Ranking nanobody variants against a bacterial SUI1-related protein

The target was a bacterial protein related to translation initiation factor SUI1.

Target sequence: MGTNFEDGWKSDNKDPSTEKMSTEIKEPNKHQLHFAKEKRRGKTVTIVKPFYLVKADLQALLKTLKKKLGTGGTIKENSLEFQGDISNTLRTQLEAEGYRFKI

Starting nanobody, numbered sequentially along the chain: EVQLVESGGGLVQPGGSLRLSCAASGFNVKDDAMYWVRQAPGKGLEWVSEIRGKTGTTKYPQSVRGRFTISRDNAKNTLYLQMNSLRPEDTAVYYCAKYGWVPLSEDKEETKPVRGQGTLVTVSS

This is the structural model for those sequences.
């Protein structure tokens, strides 16, 4: 599997111009991600946000990251949450997937 | 307290070279990813180099690849940017940067970019 999911996998059947509060979608390299972390029940949770992806793409990204990092994770709104204090490793992998971080 | 102090900026002719320095205190440059970013007049911030703390791996955007080199001296706790073959479009305030953790509440933190005051590089005839 030689490429990221952005180019070679998806159905791109988007509706034309449904107005209102539509969620903006961005290419990976147009993201400006940042990290947060929280202590929950004595354990650190690493959070990365905000993602501008359709739900299926965010779910696929989570699955890929969980596999590569070997840790548990979940989606919350436009964020990904992972067990542990793993921001350095997570940044490396997200950059490999084409994402950019806030500068 | 984290501090970053850039120096080495100045006026240089097109095709010239310049070396920027960033003196760091409050952390060890070998432990964190470090960055050079720049802001040209009237423009937003642009990433121009990265060095990974653990591995020392470097990365550059195409706009500067082959012309700029990031490096560090861990013993002096100092980050460098060697800029060669300078062009007028490289004119900018250059900042060294890292990510710091900022408390939001008792149990929550988030990352925020931390930059020094910057050093002005002007490339002009």
């Amino acid at each position: 599997m030689g490429t990221n999911f952005e180019d070679g996998w998806k159905s791109d059947n988007k509706d034309p111009s449904t107005e209102k509060m539509s969620t903006e979608i961005k290419e990976p390299n147009k993201h400006q991600l940042h990290f947060a972390k929280e202590k929950r029940r004595g354990k650190t949770v690493t959070i990365v946000k905000p993602f501008y992806l359709v739900k299926a793409d965010l779910q696929a990204l989570l699955k890929t990251l969980k596999k590569k990092l070997g840790t548990g994770g979940t989606i919350k709104e436009n964020s990904l949450e992972f067990q542990g204090d793993i921001s350095n490793t997570l940044r490396t992998q997200l950059e490999a997937e084409g994402y950019r971080f806030k500068i | 307290e984290v501090q970053l102090v850039e120096s080495g900026g100045g006026l240089v002719q097109p095709g010239g070279s310049l070396r920027l320095s960033c003196a760091a205190s409050g952390f060890n440059v070998k432990d964190d990813a470090m960055y050079w970013v720049r802001q040209a007049p009237g423009k937003g911030l642009e990433w121009v180099s990265e060095i990974r703390g653990k591995t020392g791996t470097t990365k550059y955007p195409q706009s500067v690849r082959g012309r700029f080199t990031i490096s560090r001296d861990n013993a002096k706790n100092t980050l460098y940017l060697q800029m060669n073959s300078l062009r007028p479009e490289d004119t900018a305030v250059y900042y060294c940067a890292k990510y710091g953790w900022v408390p939001l509440s008792e149990d929550k933190e988030e990352t925020k970019p931390v930059r020094g005051q910057g050093t002005l590089v002007t490339v002009s005839s």

Every structure and effect on binding described here was computed rather than measured.

The first design carried Glu109Ser in the nanobody's CDR3 and ranked higher than the start. Glu109 had formed a backbone-to-backbone hydrogen bond with Lys37, in a strand of the target, and had also rested against that residue. Serine kept the bond, which needs no particular side chain, but gave up the packing. These contacts did not explain the predicted gain. The Ser109 design became the incumbent, the best so far and the basis for further edits.

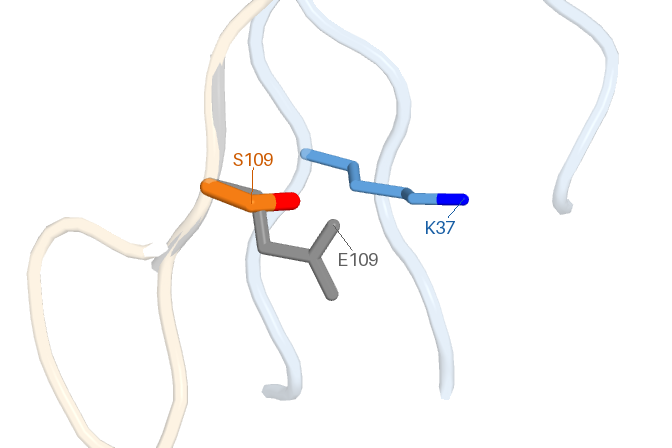
Glu109Ser beside target Lys37, with the old side chain in gray, the new one in orange and the target in blue. In every panel, a dashed line is a polar contact in that particular model; only those that persist from model to model count as bonds in the text.

Lys108Thr, one position earlier in CDR3, brought a large predicted loss. Lys108 had lain against target Glu38, whereas the threonine variant could not be placed reliably on the target. A long, positively charged side chain plausibly suited this acidic neighbor better than a short, neutral one. The incumbent kept its lysine.

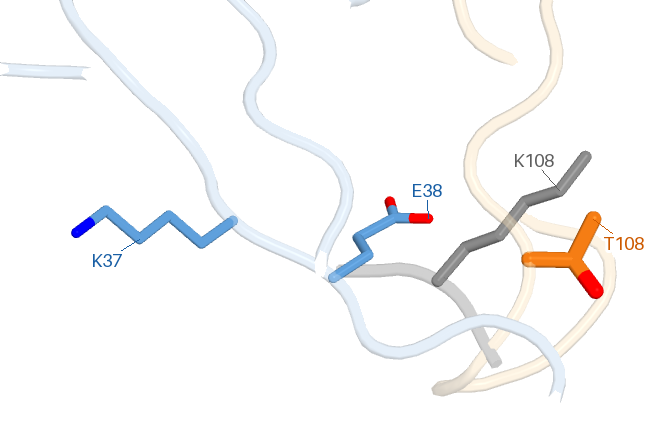
Lys108Thr, shown with target Lys37 and Glu38.

With Lys108Asn, the design ranked far lower than the incumbent. No dependable model of the complex emerged, so the fate of the contact with target Glu38 was unknown. Asparagine can form hydrogen bonds but lacks lysine's reach and charge, which suggested that polarity alone was not enough here.

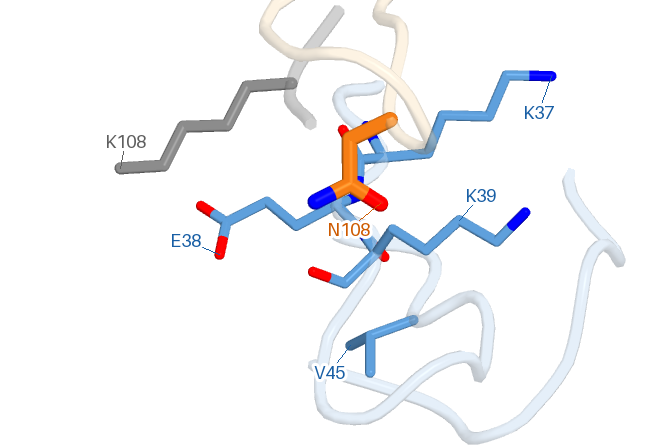
Lys108Asn laid onto the incumbent's pose, with target Lys37, Glu38, Lys39 and Val45.

In CDR1, Tyr35Thr gave a predicted loss. In the incumbent, the binder's Tyr35 hydrogen-bonded to Arg91 in a target helix and touched Ile103, the last residue of the target chain. Threonine made no lasting contact, the nanobody shifted, and binder Ala97 also parted from Ile103. Although threonine retains a hydroxyl group, it was probably too short to reach either partner.

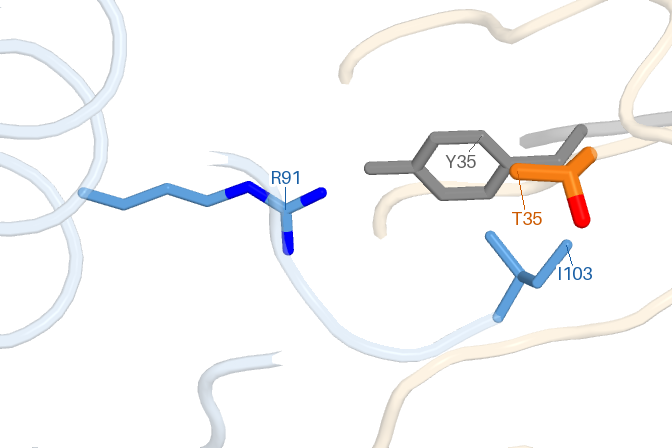
Tyr35Thr, shown with target Arg91 and Ile103.

The CDR3 edit Tyr99Trp left the ranking essentially unchanged. Tyr99 had nestled against target Arg91, Lys102 and Ile103, with hydrogen bonds to Arg91 and the backbone of Lys102. Tryptophan kept the backbone bond and the packing with Arg91 and Ile103, and its larger ring reached target Phe35 and Phe101. However, it gave up the Arg91 hydrogen bond and the Lys102 packing, and binder Ala97 lost touch with Ile103. The new aromatic contacts may have roughly offset these losses. Tyr99 stayed in the incumbent.

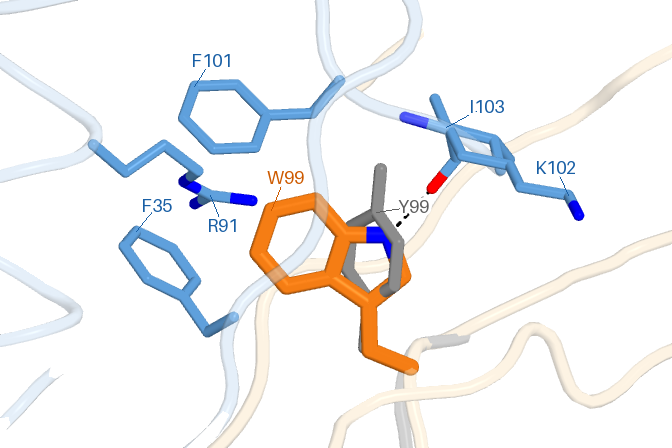
Tyr99Trp among target Phe35, Arg91, Phe101, Lys102 and Ile103.

Back in CDR1, the Tyr35Val design ranked lower. Valine preserved a nonpolar contact with target Ile103, but its side chain could not hydrogen-bond to Arg91. The binding orientation moved, and binder Ala97 again lost its contact with Ile103. Taken with the threonine result, this suggested that a small branched residue, polar or not, could not stand in for tyrosine's long ring and terminal hydroxyl.

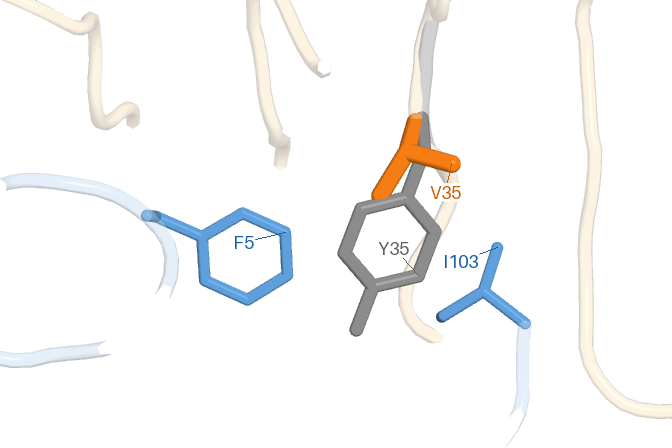
Tyr35Val with the incumbent laid onto the new pose, showing target Phe5 and Ile103.

Trp101Tyr, in CDR3, produced a large predicted loss. The binder's tryptophan had stretched across Phe35, Ala36 and Lys37 of the target strand, but tyrosine reached only Lys37. Elsewhere, target Ile103 lost its contacts with binder Tyr35, Ala97 and Tyr99 and met framework Leu45 instead. The smaller ring apparently covered too little of the strand, with effects that spread to another part of the interface.

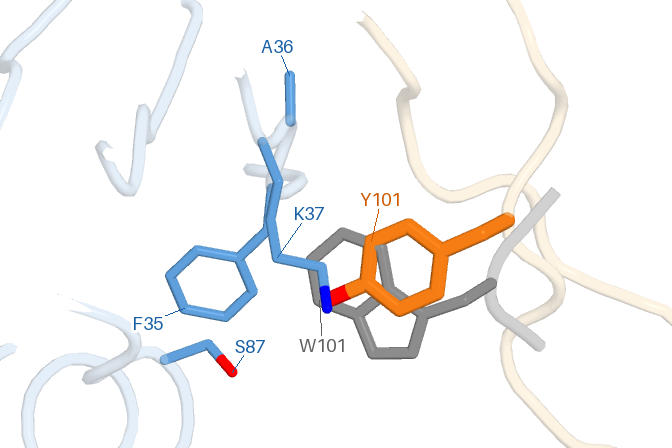
Trp101Tyr, shown with target Phe35, Ala36, Lys37 and Ser87.

The next design, Asp107Pro in CDR3, ranked far below the incumbent. Asp107 had leaned on target Lys39, and their backbones had shared a hydrogen bond. With proline, the arrangement of the complex was uncertain. Proline has no backbone amide hydrogen and restricts the shape of the chain, so it may have disrupted this pairing, although losing aspartate's charge could also have mattered.

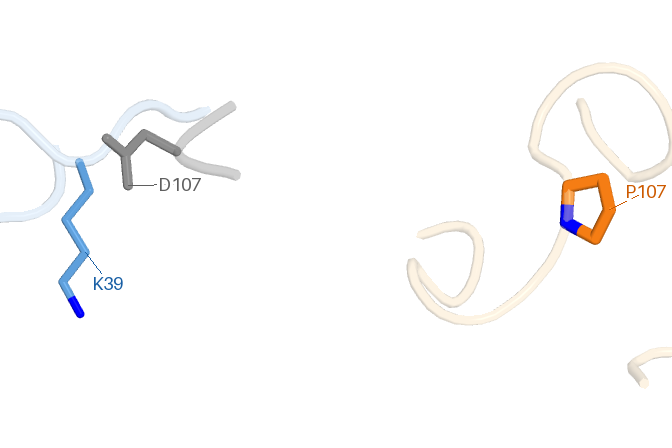
Asp107Pro laid onto the incumbent's pose, beside target Lys39.

Asp107Trp led to a large predicted loss as well. No trustworthy placement was found to compare with the original contact at target Lys39. Tryptophan has an ordinary backbone, so proline's peculiarities could not account for both results. Both edits did remove a small acidic side chain from beside a lysine.

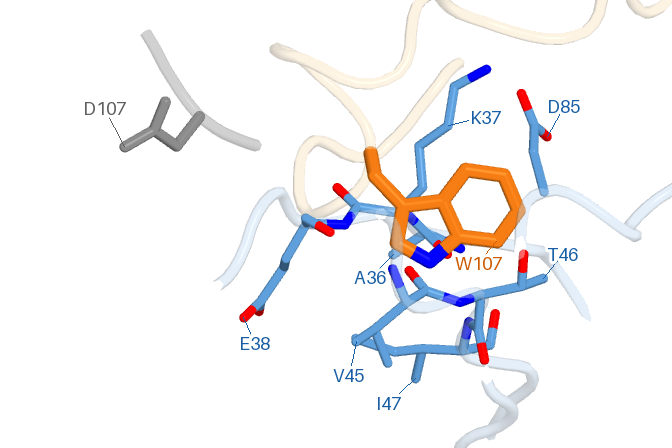
Asp107Trp laid onto the incumbent's pose, with target Ala36, Lys37, Glu38, Val45, Thr46, Ile47 and Asp85.

Tyr99Pro sent the design far down the ranking. Where tyrosine had bridged target Arg91, Lys102 and Ile103, the proline variant had no well-defined binding mode. Since tryptophan had been tolerated here, the position seemed to need a large aromatic side chain, a backbone free of proline's constraints, or both.

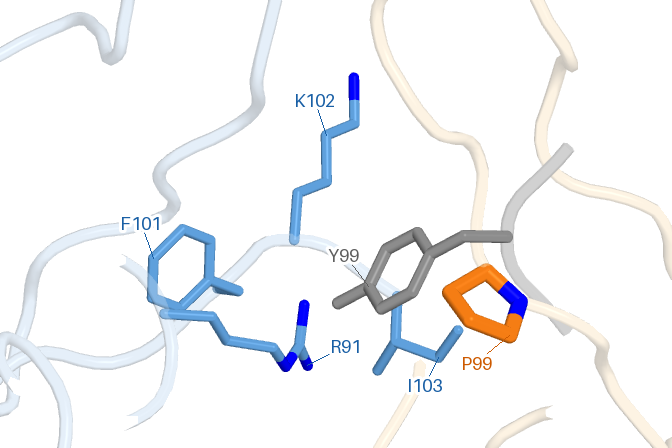
Tyr99Pro laid onto the incumbent's pose, with target Arg91, Phe101, Lys102 and Ile103.

For Asp107Ile, the outcome was a large predicted loss. The modelled complex was too uncertain to show whether the backbone bond to target Lys39 survived. Three largely nonpolar replacements of very different shapes had now fared alike, pointing to aspartate's charge or polarity, or perhaps to the loop shape it supported.

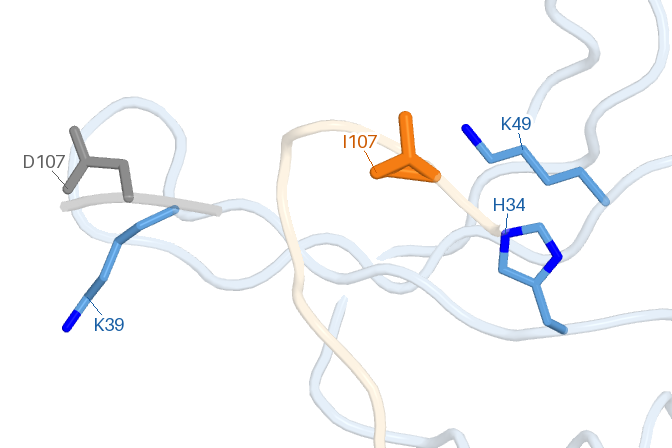
Asp107Ile laid onto the incumbent's pose, with target His34, Lys39 and Lys49.

The Trp101Gly design ranked far lower. Glycine removed the whole side chain that had covered target Phe35, Ala36 and Lys37, and the nanobody found no convincing position on the target. Added loop flexibility may have contributed, but the loss of tryptophan's broad surface was the simpler reading, because it also fitted the tyrosine result.

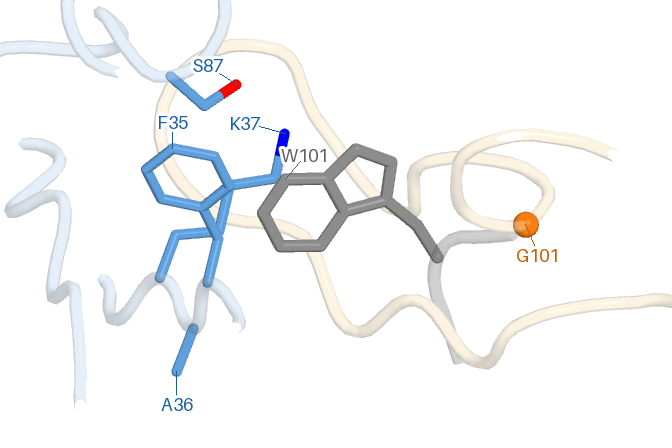
Trp101Gly laid onto the incumbent's pose, with target Phe35, Ala36, Lys37 and Ser87.

A large predicted loss followed Lys108Tyr. The prediction offered no reliable geometry to set beside lysine's contact with target Glu38. A large neutral residue thus served no better than the small neutral ones, strengthening the inference that positive charge on a flexible chain mattered here. The incumbent still differed from the start only at position 109.

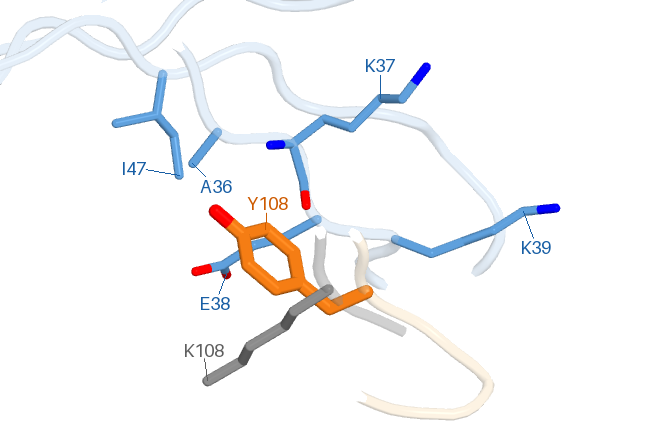
Lys108Tyr laid onto the incumbent's pose, with target Ala36, Lys37, Glu38, Lys39 and Ile47.

Ser109Trp gave a predicted gain, and this design became the incumbent. Serine had offered only the backbone hydrogen bond to target Lys37. Tryptophan kept that bond and also lay against the lysine. An indole ring can cover the nonpolar stem of a lysine side chain and interact favorably with its charge, and either effect might have helped.

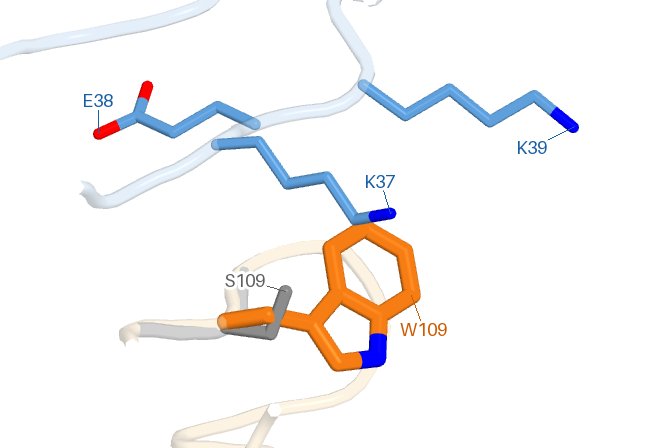
Ser109Trp, shown with target Lys37, Glu38 and Lys39.

Made from that incumbent, Trp109Gln ranked lower. Glutamine retained both the backbone bond and the packing with target Lys37, so the local contacts did not explain the difference. Farther away, target Ile103 lost its contact with binder Ala97 and the hydrogen bond from binder Arg115 to its backbone. Glutamate had also touched Lys37 in the start, suggesting that the kind of surface offered mattered more than contact alone. Trp109 was retained.

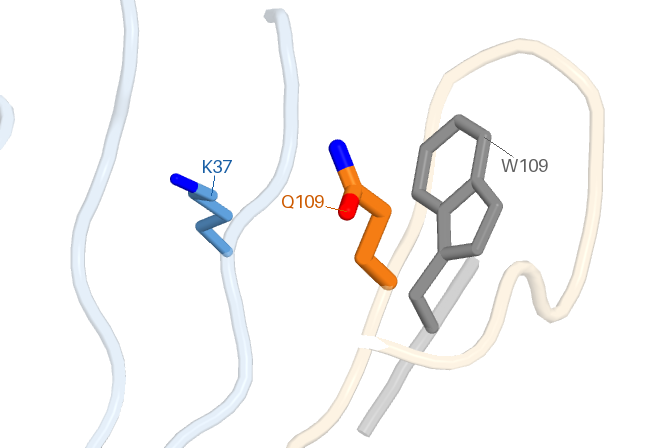
Trp109Gln with the incumbent laid onto the new pose, beside target Lys37.

Ala33Leu, in CDR1, brought a large predicted gain and was carried forward. Alanine had made no persistent contact with the target, whereas leucine reached Arg91 on the helix. Framework Trp47 also traded target Arg100 for Ile103, while binder Ala97 and Tyr99 ceased to touch Ile103. Leucine probably filled unused space along the nonpolar part of the arginine, although the rearrangement may have contributed too.

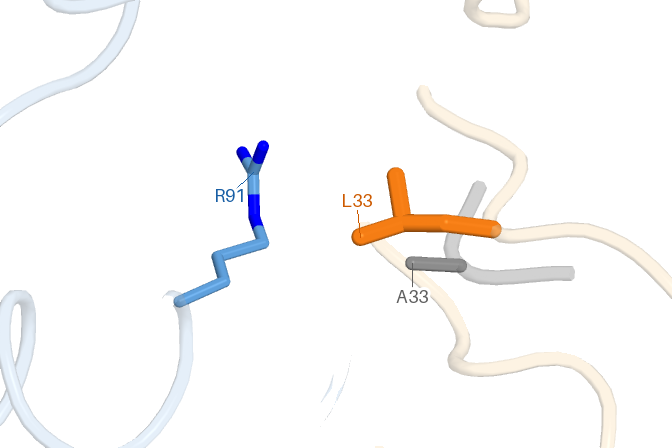
Ala33Leu, shown with target Arg91.

The best design overall was therefore Ala33Leu/Glu109Trp, which ranked far higher than the start and had a confidently predicted interface.

Final sequence: EVQLVESGGGLVQPGGSLRLSCAASGFNVKDDLMYWVRQAPGKGLEWVSEIRGKTGTTKYPQSVRGRFTISRDNAKNTLYLQMNSLRPEDTAVYYCAKYGWVPLSEDKWETKPVRGQGTLVTVSS

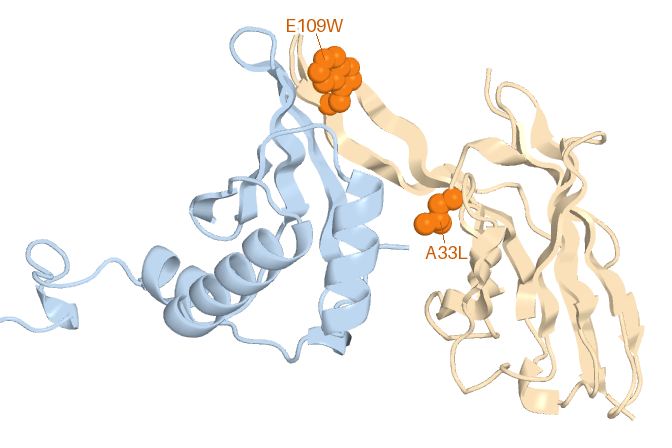
The whole final complex, with the target in pale blue, the binder in pale orange and the side chains of Ala33Leu/Glu109Trp as orange spheres.

Taken together, the predictions favored a binder whose CDR3 ran alongside the target strand, with positions 107, 109 and 111 forming backbone hydrogen bonds to target Lys39, Lys37 and Phe35, respectively. The preferred side chains complemented that strand: acidic Asp107 beside target Lys39, basic Lys108 beside target Glu38, and broad tryptophan rings at 101 and 109 against the stretch from Phe35 to Lys37.

At the target's helix and chain end, the predictions favored leucine over alanine at binder position 33, tyrosine at 35, and a large aromatic residue at 99, where tyrosine and tryptophan ranked alike. In the final model, binder Tyr35, Val37, Leu45, Trp47 and Pro113 surrounded target Ile103 with largely nonpolar surface, and binder Arg115 bonded to its backbone. Binder Arg52 and Lys59 formed salt bridges with target Glu95. Apart from Tyr35, these residues were not edited, so their importance rested on modelled contacts alone.

The changes to avoid, according to the predictions, were nonpolar replacements for binder Asp107, neutral replacements for Lys108, smaller side chains at 35 or 101, and proline at 99. The best predicted binding came from preserving those positions while adding nonpolar or aromatic surface against the long side chains of target Arg91 and Lys37.